# A nanobody against a bacterial nucleotidyltransferase domain

The target was a bacterial protein containing a nucleotidyltransferase domain, and the binder was a nanobody of 112 residues.

Target sequence: MVESCATKTRTARRWPLIGRRLPPDVSAALKDLKGALSRLYGERLRGVYLYGSYARGDYTADSDVDVLIVLEGPVRPGEEIGRYNDIVSDICLKYDLLISTLPVAEETFQKGPRSFFEPVRREAVLL

Starting nanobody: EVQLVESGGGLVQAGGSLRLSCVASGITYGLLGMAWYRQPPGNERDWVATILNTYIDYADSVKGRFTVSRDNAKNTLYLQMNSLEPEDTATYYCWDVNDEIWGQGTLVTVSS

Here is the predicted structure of the unmutated complex.
């Protein structure tokens, strides 16, 4: 019977369920990234979020995989990128992907100017 | 010390175009996350657009008319505004997510 299919088609204007529609290589890359970041940061890692076209399901072959890295405490982007850049580069090479990262302080993610992160929060997938 | 300076505002007739610039000084790693906001006279600041690395999103009221771009070599964020309407009259501000700072603003006035 087609009851659940009808419900899904009625929600065609909703964003796709994220994670279930990712290409296997992207899904594997994100799993590796989350694991490596967890080992690098421990409890300072407050979240790793997929956002952008891969989260929405409207990516193309040229799309970057957009990842937000939420960290406890102050964040100096150059220092944090320097700490994890080799991890990201290795994963990009392994899976032939472009992963774009943004490290941000947890406080800024929660308390930044109205609407700055709201579209991201709506579509983002916690990894 | 990070500073943001907006420029490019002015008086323009409805239907016209302007390009705003936001020059960041003191940023050493590039413009990772930035936004444009605007404050119409007598009102609160409204969100216009966000750029996070390659992610870009716009407020519904400006989609298709405004375009955000970035030149990291110049540490400059741009807002191309086309098909301007009187309702776009506002002081436009840029904001940086990592330093959590605002620029001084640049006034755009759109006349009928």
């Amino acid at each position: 019977m087609v009851e659940s299919c009808a419900t899904k088609t009625r929600t065609a204007r909703r964003w796709p369920l994220i994670g279930r529609r990712l290409p296997p290589d992207v899904s594997a890359a994100l799993k590796d990234l989350k694991g490596a970041l967890s080992r690098l940061y421990g409890e300072r890692l407050r979240g790793v979020y997929l956002y952008g076209s891969y989260a929405r399901g409207d990516y193309t072959a040229d799309s970057d995989v957009d990842v937000l890295i939420v960290l406890e405490g102050p964040v100096r982007p150059g220092e944090e990128i320097g700490r994890y850049n080799d991890i990201v580069s290795d994963i990009c090479l392994k899976y032939d992907l472009l992963i774009s990262t943004l490290p941000v302080a947890e406080e800024t993610f929660q308390k930044g100017p109205r609407s700055f992160f709201e579209p991201v929060r709506r579509e983002a997938v916690l990894l | 010390e990070v500073q943001l300076v907006e420029s490019g505002g002015g008086l323009v007739q409805a239907g016209g175009s302007l390009r705003l610039s936001c020059v960041a000084s003191g940023i050493t790693y590039g413009l990772l996350g930035m936004a444009w906001y605007r404050q119409p006279p007598g009102n609160e600041r409204d969100w216009v657009a966000t750029i996070l690395n390659t992610y870009i999103d716009y407020a519904d009221s400006v989609k298709g008319r405004f375009t955000v771009s970035r030149d990291n070599a110049k540490n400059t964020l741009y807002l191309q505004m086309n098909s301007l309407e009187p309702e776009d009259t506002a002081t436009y501000y840029c904001w940086d997510v990592n330093d959590e700072i605002w620029g001084q603003g640049t006034l755009v006035t759109v006349s009928s």

The site on the target combined helical residues, among them Pro77, Thr108, Phe116, Phe117 and Pro119 to Glu123, with a strand running from Ser100 to Val104 and loop residues such as Tyr51 and Pro113 to Ser115. The nanobody met it with all three complementarity-determining regions (CDRs) and part of its framework. Residues are numbered sequentially along each chain, without an antibody numbering scheme.

Every structure and binding outcome described here was computed rather than measured. Each mutant was made from the best design so far, the incumbent, and compared with it.

1. According to the prediction, the Gly33 to Leu mutant bound far worse than the incumbent, which was still the starting design. Gly33, in CDR1, had only grazed the target's Leu102 and Phe116. With leucine there, no reliable bound arrangement emerged, so the cause could not be read from contacts. A plausible inference was that the position had little room for a bulky side chain.

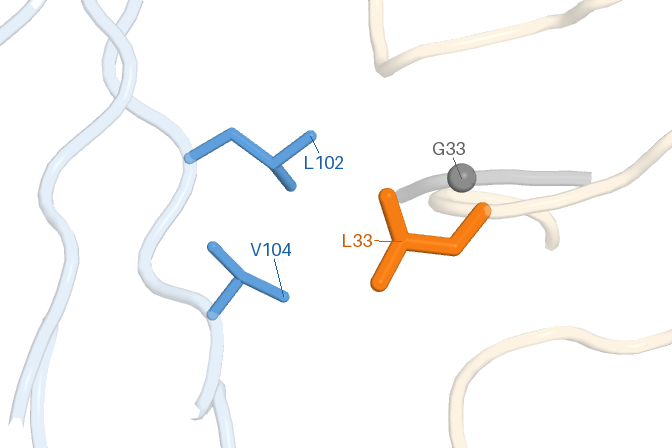
Gly33 to Leu near target Leu102 and Val104, with the old residue in gray, the new one in orange and the target's residues in blue. In every panel, a dashed line is a polar contact in that particular model; the discussion ignores those that don't recur across predictions.

2. With Tyr55 to Trp, in CDR2, predicted binding improved over the incumbent. The tyrosine had rested against the target's Tyr51, Gly52, Val120 and Glu123. Tryptophan kept Tyr51 and Val120, gave up Gly52, reached Pro119 and formed a hydrogen bond to Glu123. The indole, a broad nonpolar ring with an NH donor, appeared well suited to a hydrophobic patch edged by a carboxylate. Although the binder's Thr54 lost its hydrogen bond to target Asp66, this mutant became the incumbent.

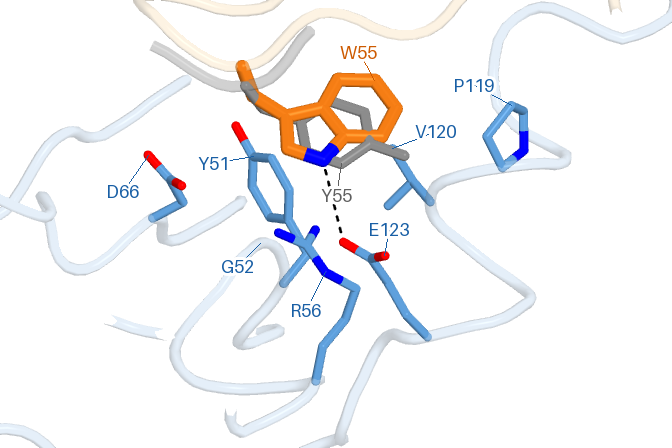
Tyr55 to Trp among target residues including Tyr51, Pro119, Val120 and Glu123.

3. The Gly33 to Phe mutation severely undermined the modelled interaction. As with leucine, glycine's faint contact with target Leu102 and Phe116 gave way to a complex that could not be placed with confidence. Both results suggested a lack of space, or a need for the backbone freedom of glycine in CDR1.

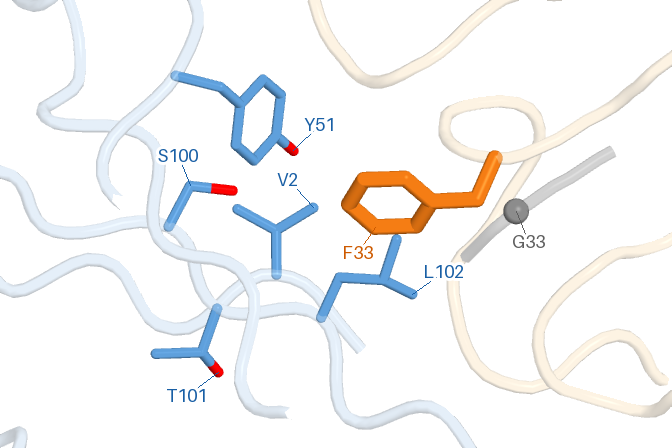
Gly33 to Phe beside target residues including Tyr51, Ser100, Thr101 and Leu102.

4. Asn98 to Ser, in CDR3, seemed neutral for predicted binding. Asparagine had touched the target's Pro77 and made a hydrogen bond to the backbone of Pro103. The shorter serine kept only the proline contact at Pro77, and the binder's Val97 drew away from target Val104. That hydrogen bond was apparently dispensable with a small polar residue in place. The incumbent stayed.

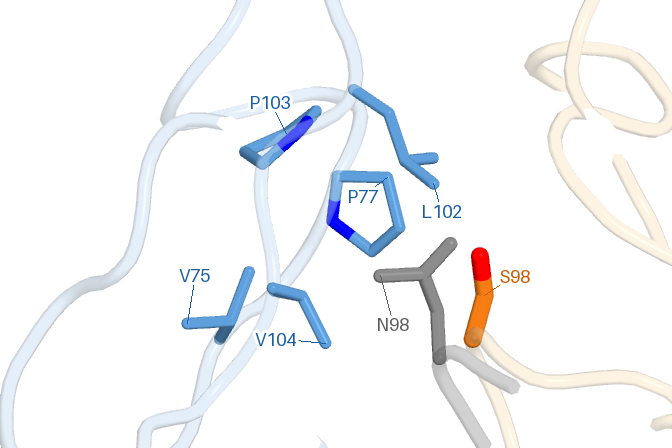
Asn98 to Ser near target Pro77, Leu102, Pro103 and Val104.

5. Asn53 to Gln, in CDR2, left predicted affinity about as it was. The longer amide no longer lay against the target's Ser100, but the hydrogen bond to the backbone of Thr101 survived. The contact between binder Val97 and target Val104 again lapsed. Either amide seemed able to serve the edge of this strand, and asparagine was retained.

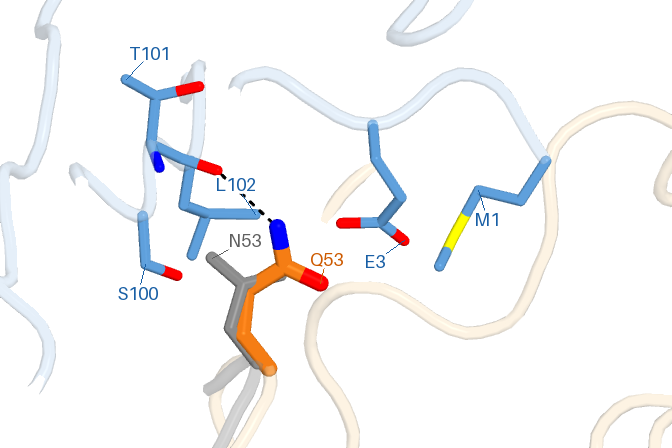
Asn53 to Gln alongside target Ser100, Thr101 and Leu102.

6. Asn98 to His was expected to improve binding. Histidine preserved the contact with target Pro77 and the hydrogen bond to the Pro103 backbone, and it also reached Leu102. Its ring probably helped by offering a flat face to nonpolar neighbors while keeping a polar group for the backbone. Elsewhere, binder Asn53 exchanged simple contact with target Ser100 for a hydrogen bond, and binder Val97 left target Val104. His98 joined Trp55 in the incumbent.

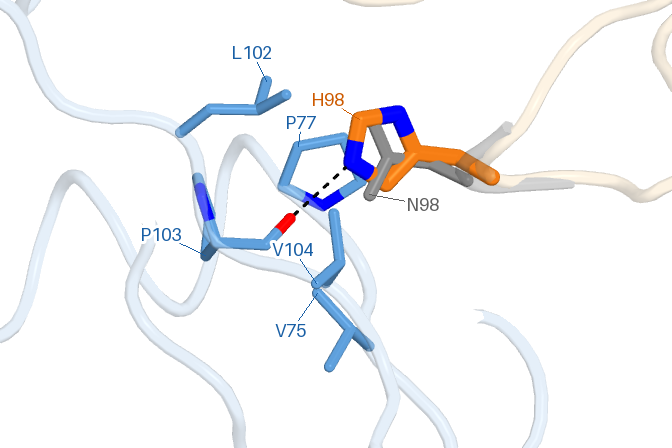
Asn98 to His near target Pro77, Leu102, Pro103 and Val104.

7. By the prediction, the Trp95 to Ile mutant bound worse than the incumbent. This CDR3 tryptophan had spanned the target's Pro113 and Phe116, whereas isoleucine reached only Phe116. The binder's Tyr37 and Trp47 settled against Phe116 but lost contact with Pro113 and Ser115, respectively. Aromatic rings stack well on proline, and a smaller aliphatic side chain seemed a poor replacement.

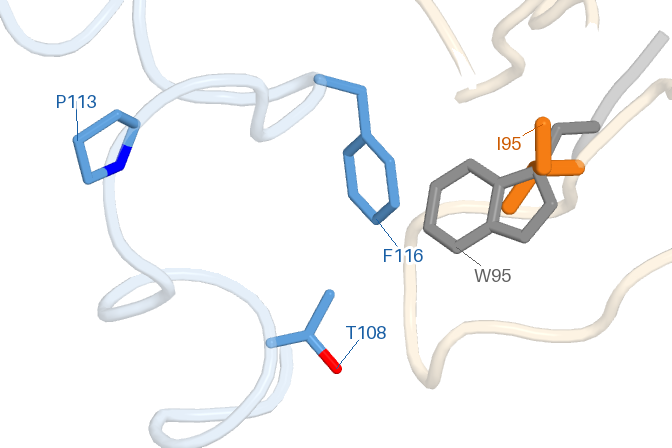
Trp95 to Ile facing target Thr108, Pro113 and Phe116.

8. With Thr50 to Leu, in CDR2, computed binding deteriorated sharply. Threonine had both touched the target's Phe116 and made a hydrogen bond to its backbone. Leucine, lacking a hydroxyl, kept only the touch. The binder also lost the hydrogen bonds from Asn53 to target Ser100 and from Trp55 to target Glu123, along with Asp57's contact with target Pro119. The added bulk may have displaced much of CDR2.

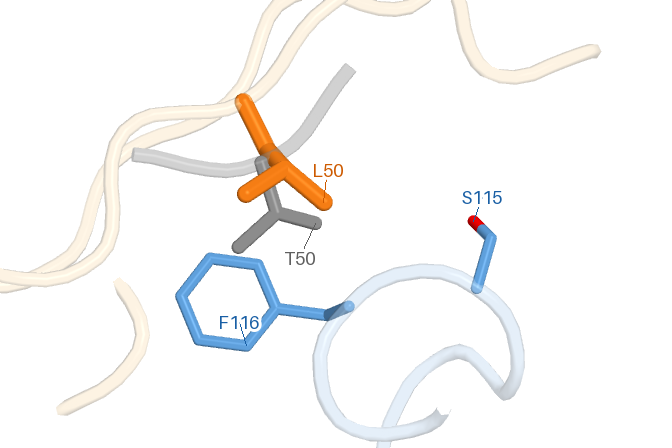
Thr50 to Leu beside target Ser115 and Phe116.

9. Leu52 to Ala, also in CDR2, greatly weakened the modelled interaction. Leucine had nestled among the target's Tyr51, Leu102 and Phe116, while alanine merely brushed Tyr51 and Leu102. Hydrogen bonds from the binder's Tyr37, Thr50 and Asn53 disappeared too. Shortening the side chain probably left a hydrophobic hollow unfilled and loosened the interface around it.

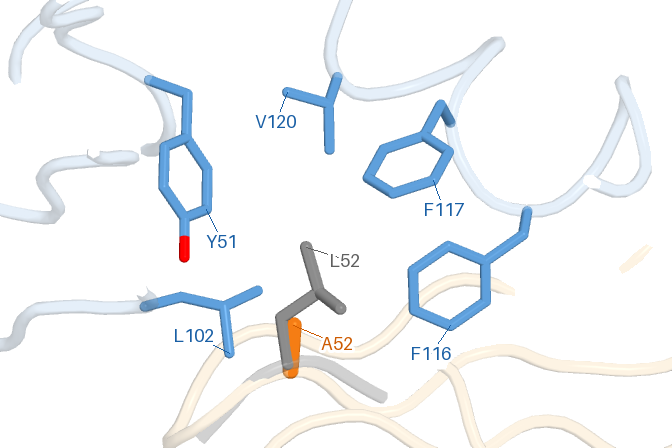
Leu52 to Ala among target Tyr51, Leu102, Phe116, Phe117 and Val120.

10. Val97 to Ala, in CDR3, appeared to hurt predicted binding badly. Valine had leaned on the target's Phe116 and Phe117, and alanine held only Phe116. The binder's Leu52 picked up contact with Phe117, while its Asn53 lost the hydrogen bond to target Ser100. Valine's methyl groups seemed to provide a fit against the aromatic pair that a neighbor could not replace.

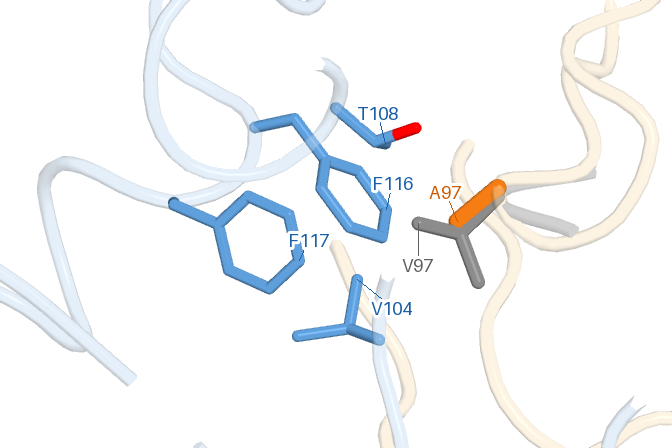
Val97 to Ala near target Val104, Thr108, Phe116 and Phe117.

11. Val97 to Tyr lowered predicted affinity by a wide margin. Tyrosine kept target Phe116, left Phe117, and extended to Pro77, Leu102 and Val104, with a hydrogen bond to the Pro103 backbone. However, binder Thr50 and Asn53 lost their hydrogen bonds to the target's Phe116 backbone and Ser100, and binder Leu52 shifted from Tyr51 to Phe117. The large ring apparently gained its contacts at the expense of the seating of CDR2.

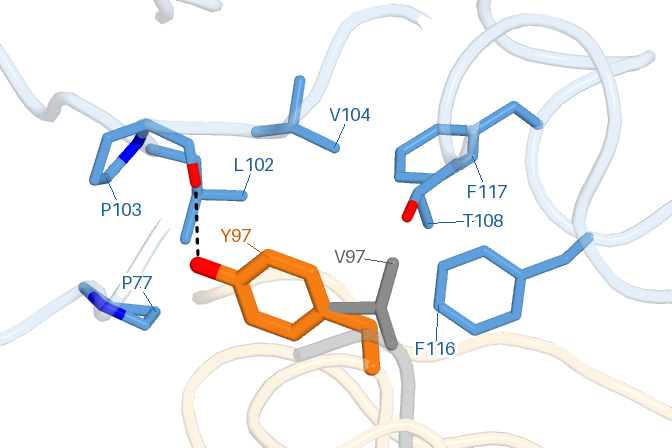
Val97 to Tyr among target residues including Pro77, Leu102, Pro103, Val104 and Phe116.

12. Trp95 to Tyr was expected to leave binding essentially unchanged. Unlike isoleucine, tyrosine still covered both Pro113 and Phe116 of the target, which supported the idea that an aromatic face mattered here. Peripheral changes seemed to balance, including a new hydrogen bond from binder Thr54 to target Asp64 and a lost contact between binder Leu32 and target Pro77. Tryptophan remained in the incumbent.

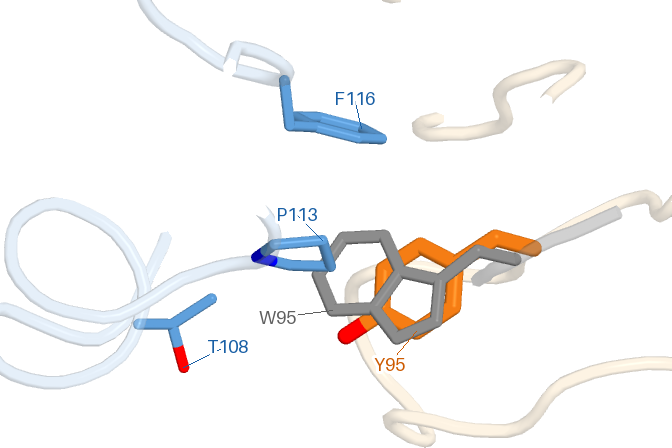
Trp95 to Tyr facing target Thr108, Pro113 and Phe116.

13. In the prediction, the Glu100 to Asp mutant bound far worse than the incumbent. This CDR3 glutamate had lain against the target's Thr108 and formed a hydrogen bond to it. Aspartate, equally charged but shorter by a methylene group, held no lasting contact with the target. Binder Thr50 also lost its bond to the target's Phe116 backbone. Insufficient reach was the likeliest explanation.

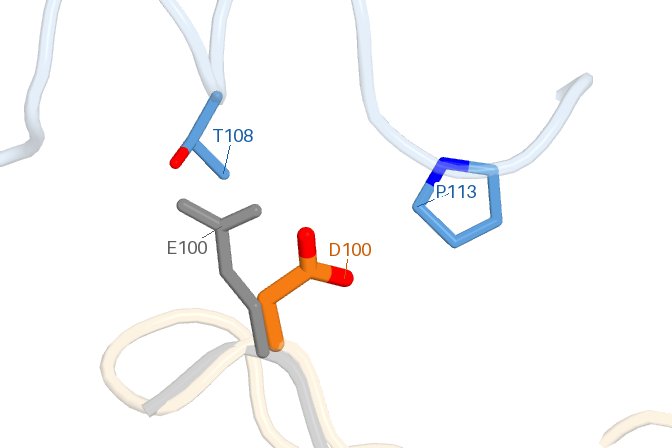
Glu100 to Asp near target Thr108 and Pro113.

14. With Glu100 to Gln, predicted binding held steady. Glutamine matches glutamate in length, and it preserved both the close contact and the hydrogen bond with target Thr108. A threonine hydroxyl can pair with either an amide or a carboxylate, so the negative charge appeared unnecessary. The incumbent kept its glutamate.

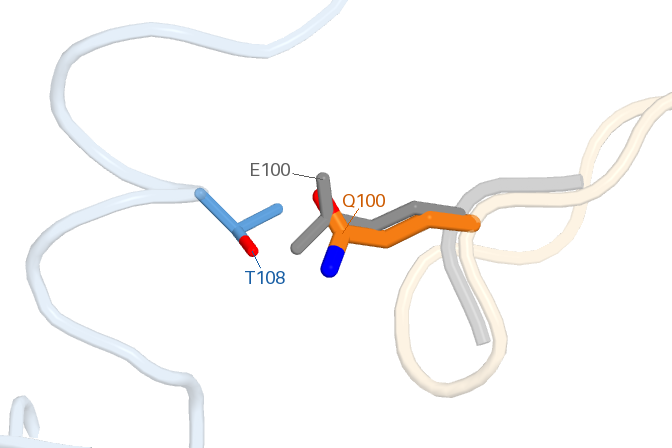
Glu100 to Gln beside target Thr108.

15. His98 to Phe strongly undermined the computed interaction. Phenylalanine still touched the target's Pro77 and Leu102 but made no hydrogen bond to the Pro103 backbone, and binder Leu32 lost contact with Pro77. Serine had given up the same bond without penalty, so that loss alone was an unlikely cause. Perhaps the larger, wholly nonpolar ring crowded the site or covered a backbone group while offering it no partner.

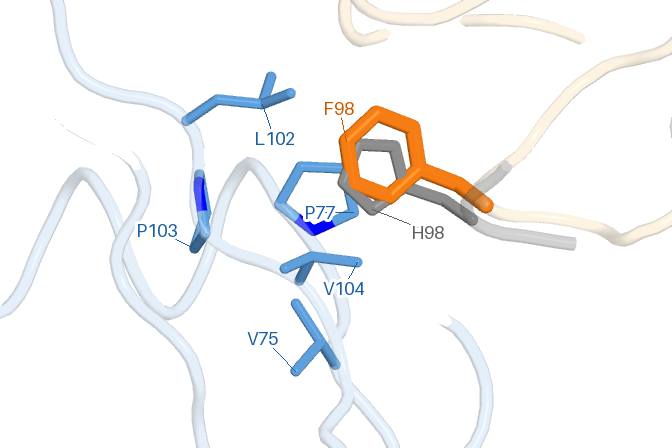
His98 to Phe near target Pro77, Leu102, Pro103 and Val104.

16. Asn53 to Ser seemed to hurt binding in the model. Serine maintained the hydrogen bond to target Ser100 but lost the one to the Thr101 backbone. Glutamine had kept that backbone bond and been tolerated, which suggested that it was the more valuable link and that serine was too short to make it.

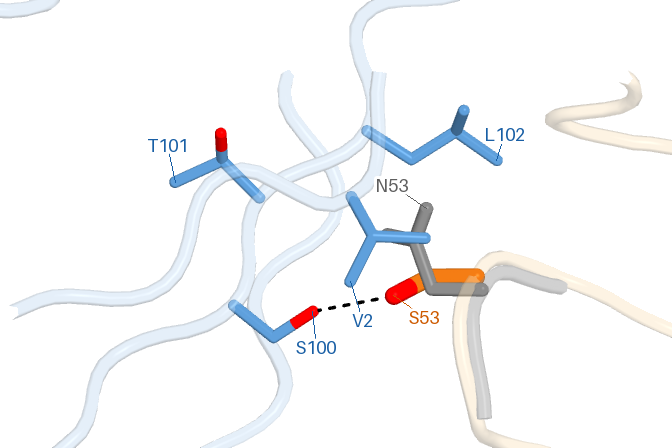
Asn53 to Ser alongside target Ser100, Thr101 and Leu102.

17. Val97 to Ile weakened predicted affinity, though less than alanine or tyrosine had. Isoleucine retained the target's Phe116 and Phe117 and added Val104 and Thr108, so the contacts did not explain the decline. Together, the substitutions implied a space closely fitted to valine, where even an extra methylene group might cause strain.

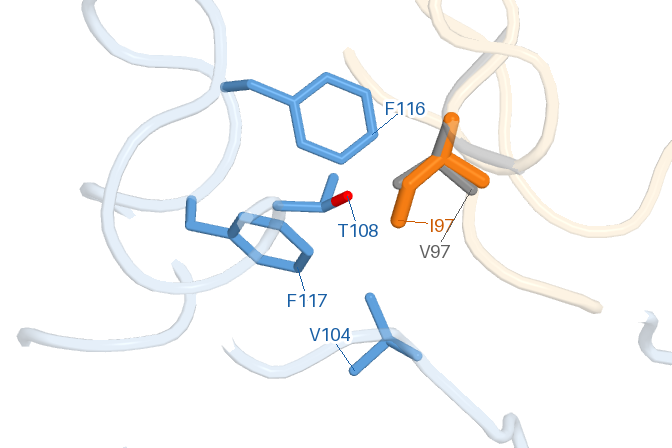
Val97 to Ile among target Val104, Thr108, Phe116 and Phe117.

18. Glu100 to Asn was expected to weaken binding. Like aspartate, asparagine lost the hold on target Thr108 and found no other stable partner. Both short side chains had now fared worse while both long ones served, pointing to length as more important than charge.

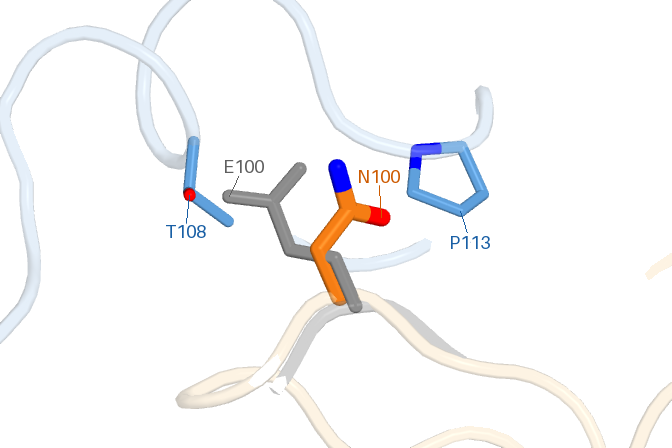
Glu100 to Asn near target Thr108 and Pro113.

19. According to the prediction, the Asp57 to Ala mutant bound better than the incumbent. This CDR2 residue touched the target's Pro119 both before and after the mutation, so the contacts gave no clear reason. A methyl group may have suited the nonpolar proline ring better than a carboxylate, which is costly to shield from water. The mutation was kept.

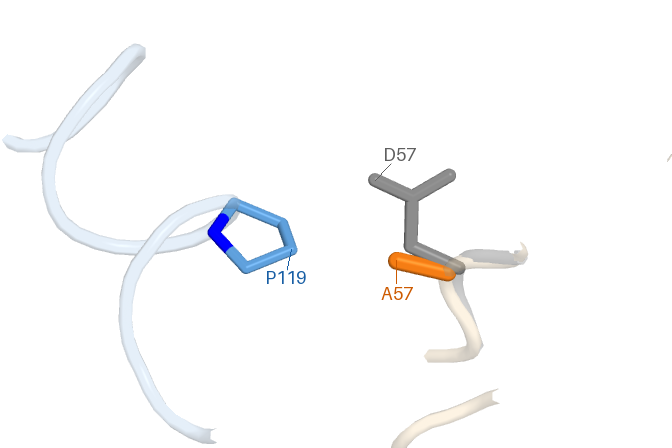
Asp57 to Ala beside target Pro119.

The best design overall carried Tyr55 to Trp, Asn98 to His and Asp57 to Ala. It was predicted to bind far better than the starting nanobody, and its interface was modelled with confidence.

Final nanobody: EVQLVESGGGLVQAGGSLRLSCVASGITYGLLGMAWYRQPPGNERDWVATILNTWIAYADSVKGRFTVSRDNAKNTLYLQMNSLEPEDTATYYCWDVHDEIWGQGTLVTVSS

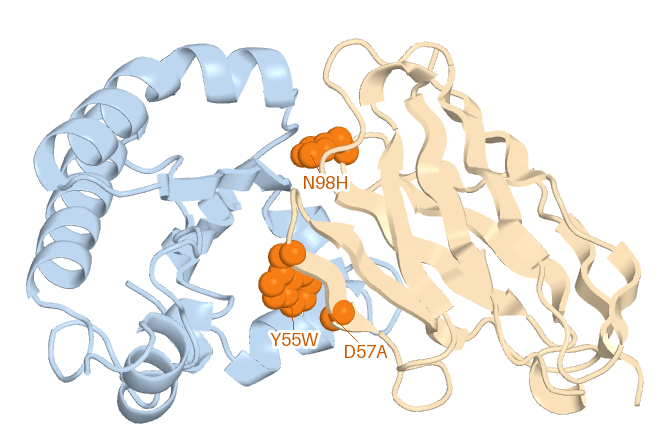
The whole final complex, with the target in pale blue, the binder in pale orange and the side chains that differ from the start as orange spheres.

For this target, the predictions favored a closely fitted hydrophobic center around its Phe116. On the binder, that meant leucine at position 52, valine at 97, an aromatic ring at 95 to span target Pro113 and Phe116, and threonine at 50 to bond with the Phe116 backbone. Framework residues Tyr37, Glu44, Trp47 and Trp102 flanked this center in the final model, with Glu44 forming a salt bridge to target Arg114, although none was varied.

Around the center, the predictions favored tryptophan at binder position 55, against target Tyr51, Pro119, Val120 and Glu123, and alanine at 57, beside Pro119. Along the target's strand they preferred an amide at binder position 53 for the Thr101 backbone and histidine at 98 for Pro77, Leu102 and the Pro103 backbone. Binder position 100 called for a polar side chain long enough to reach target Thr108, either glutamate or glutamine.

The predictions disfavored bulky replacements for the binder's Gly33 and Thr50, shorter side chains at 52, 53 and 100, isoleucine at 95, phenylalanine at 98, and any tested change of size at 97. Additional contacts did not by themselves bring better predicted binding.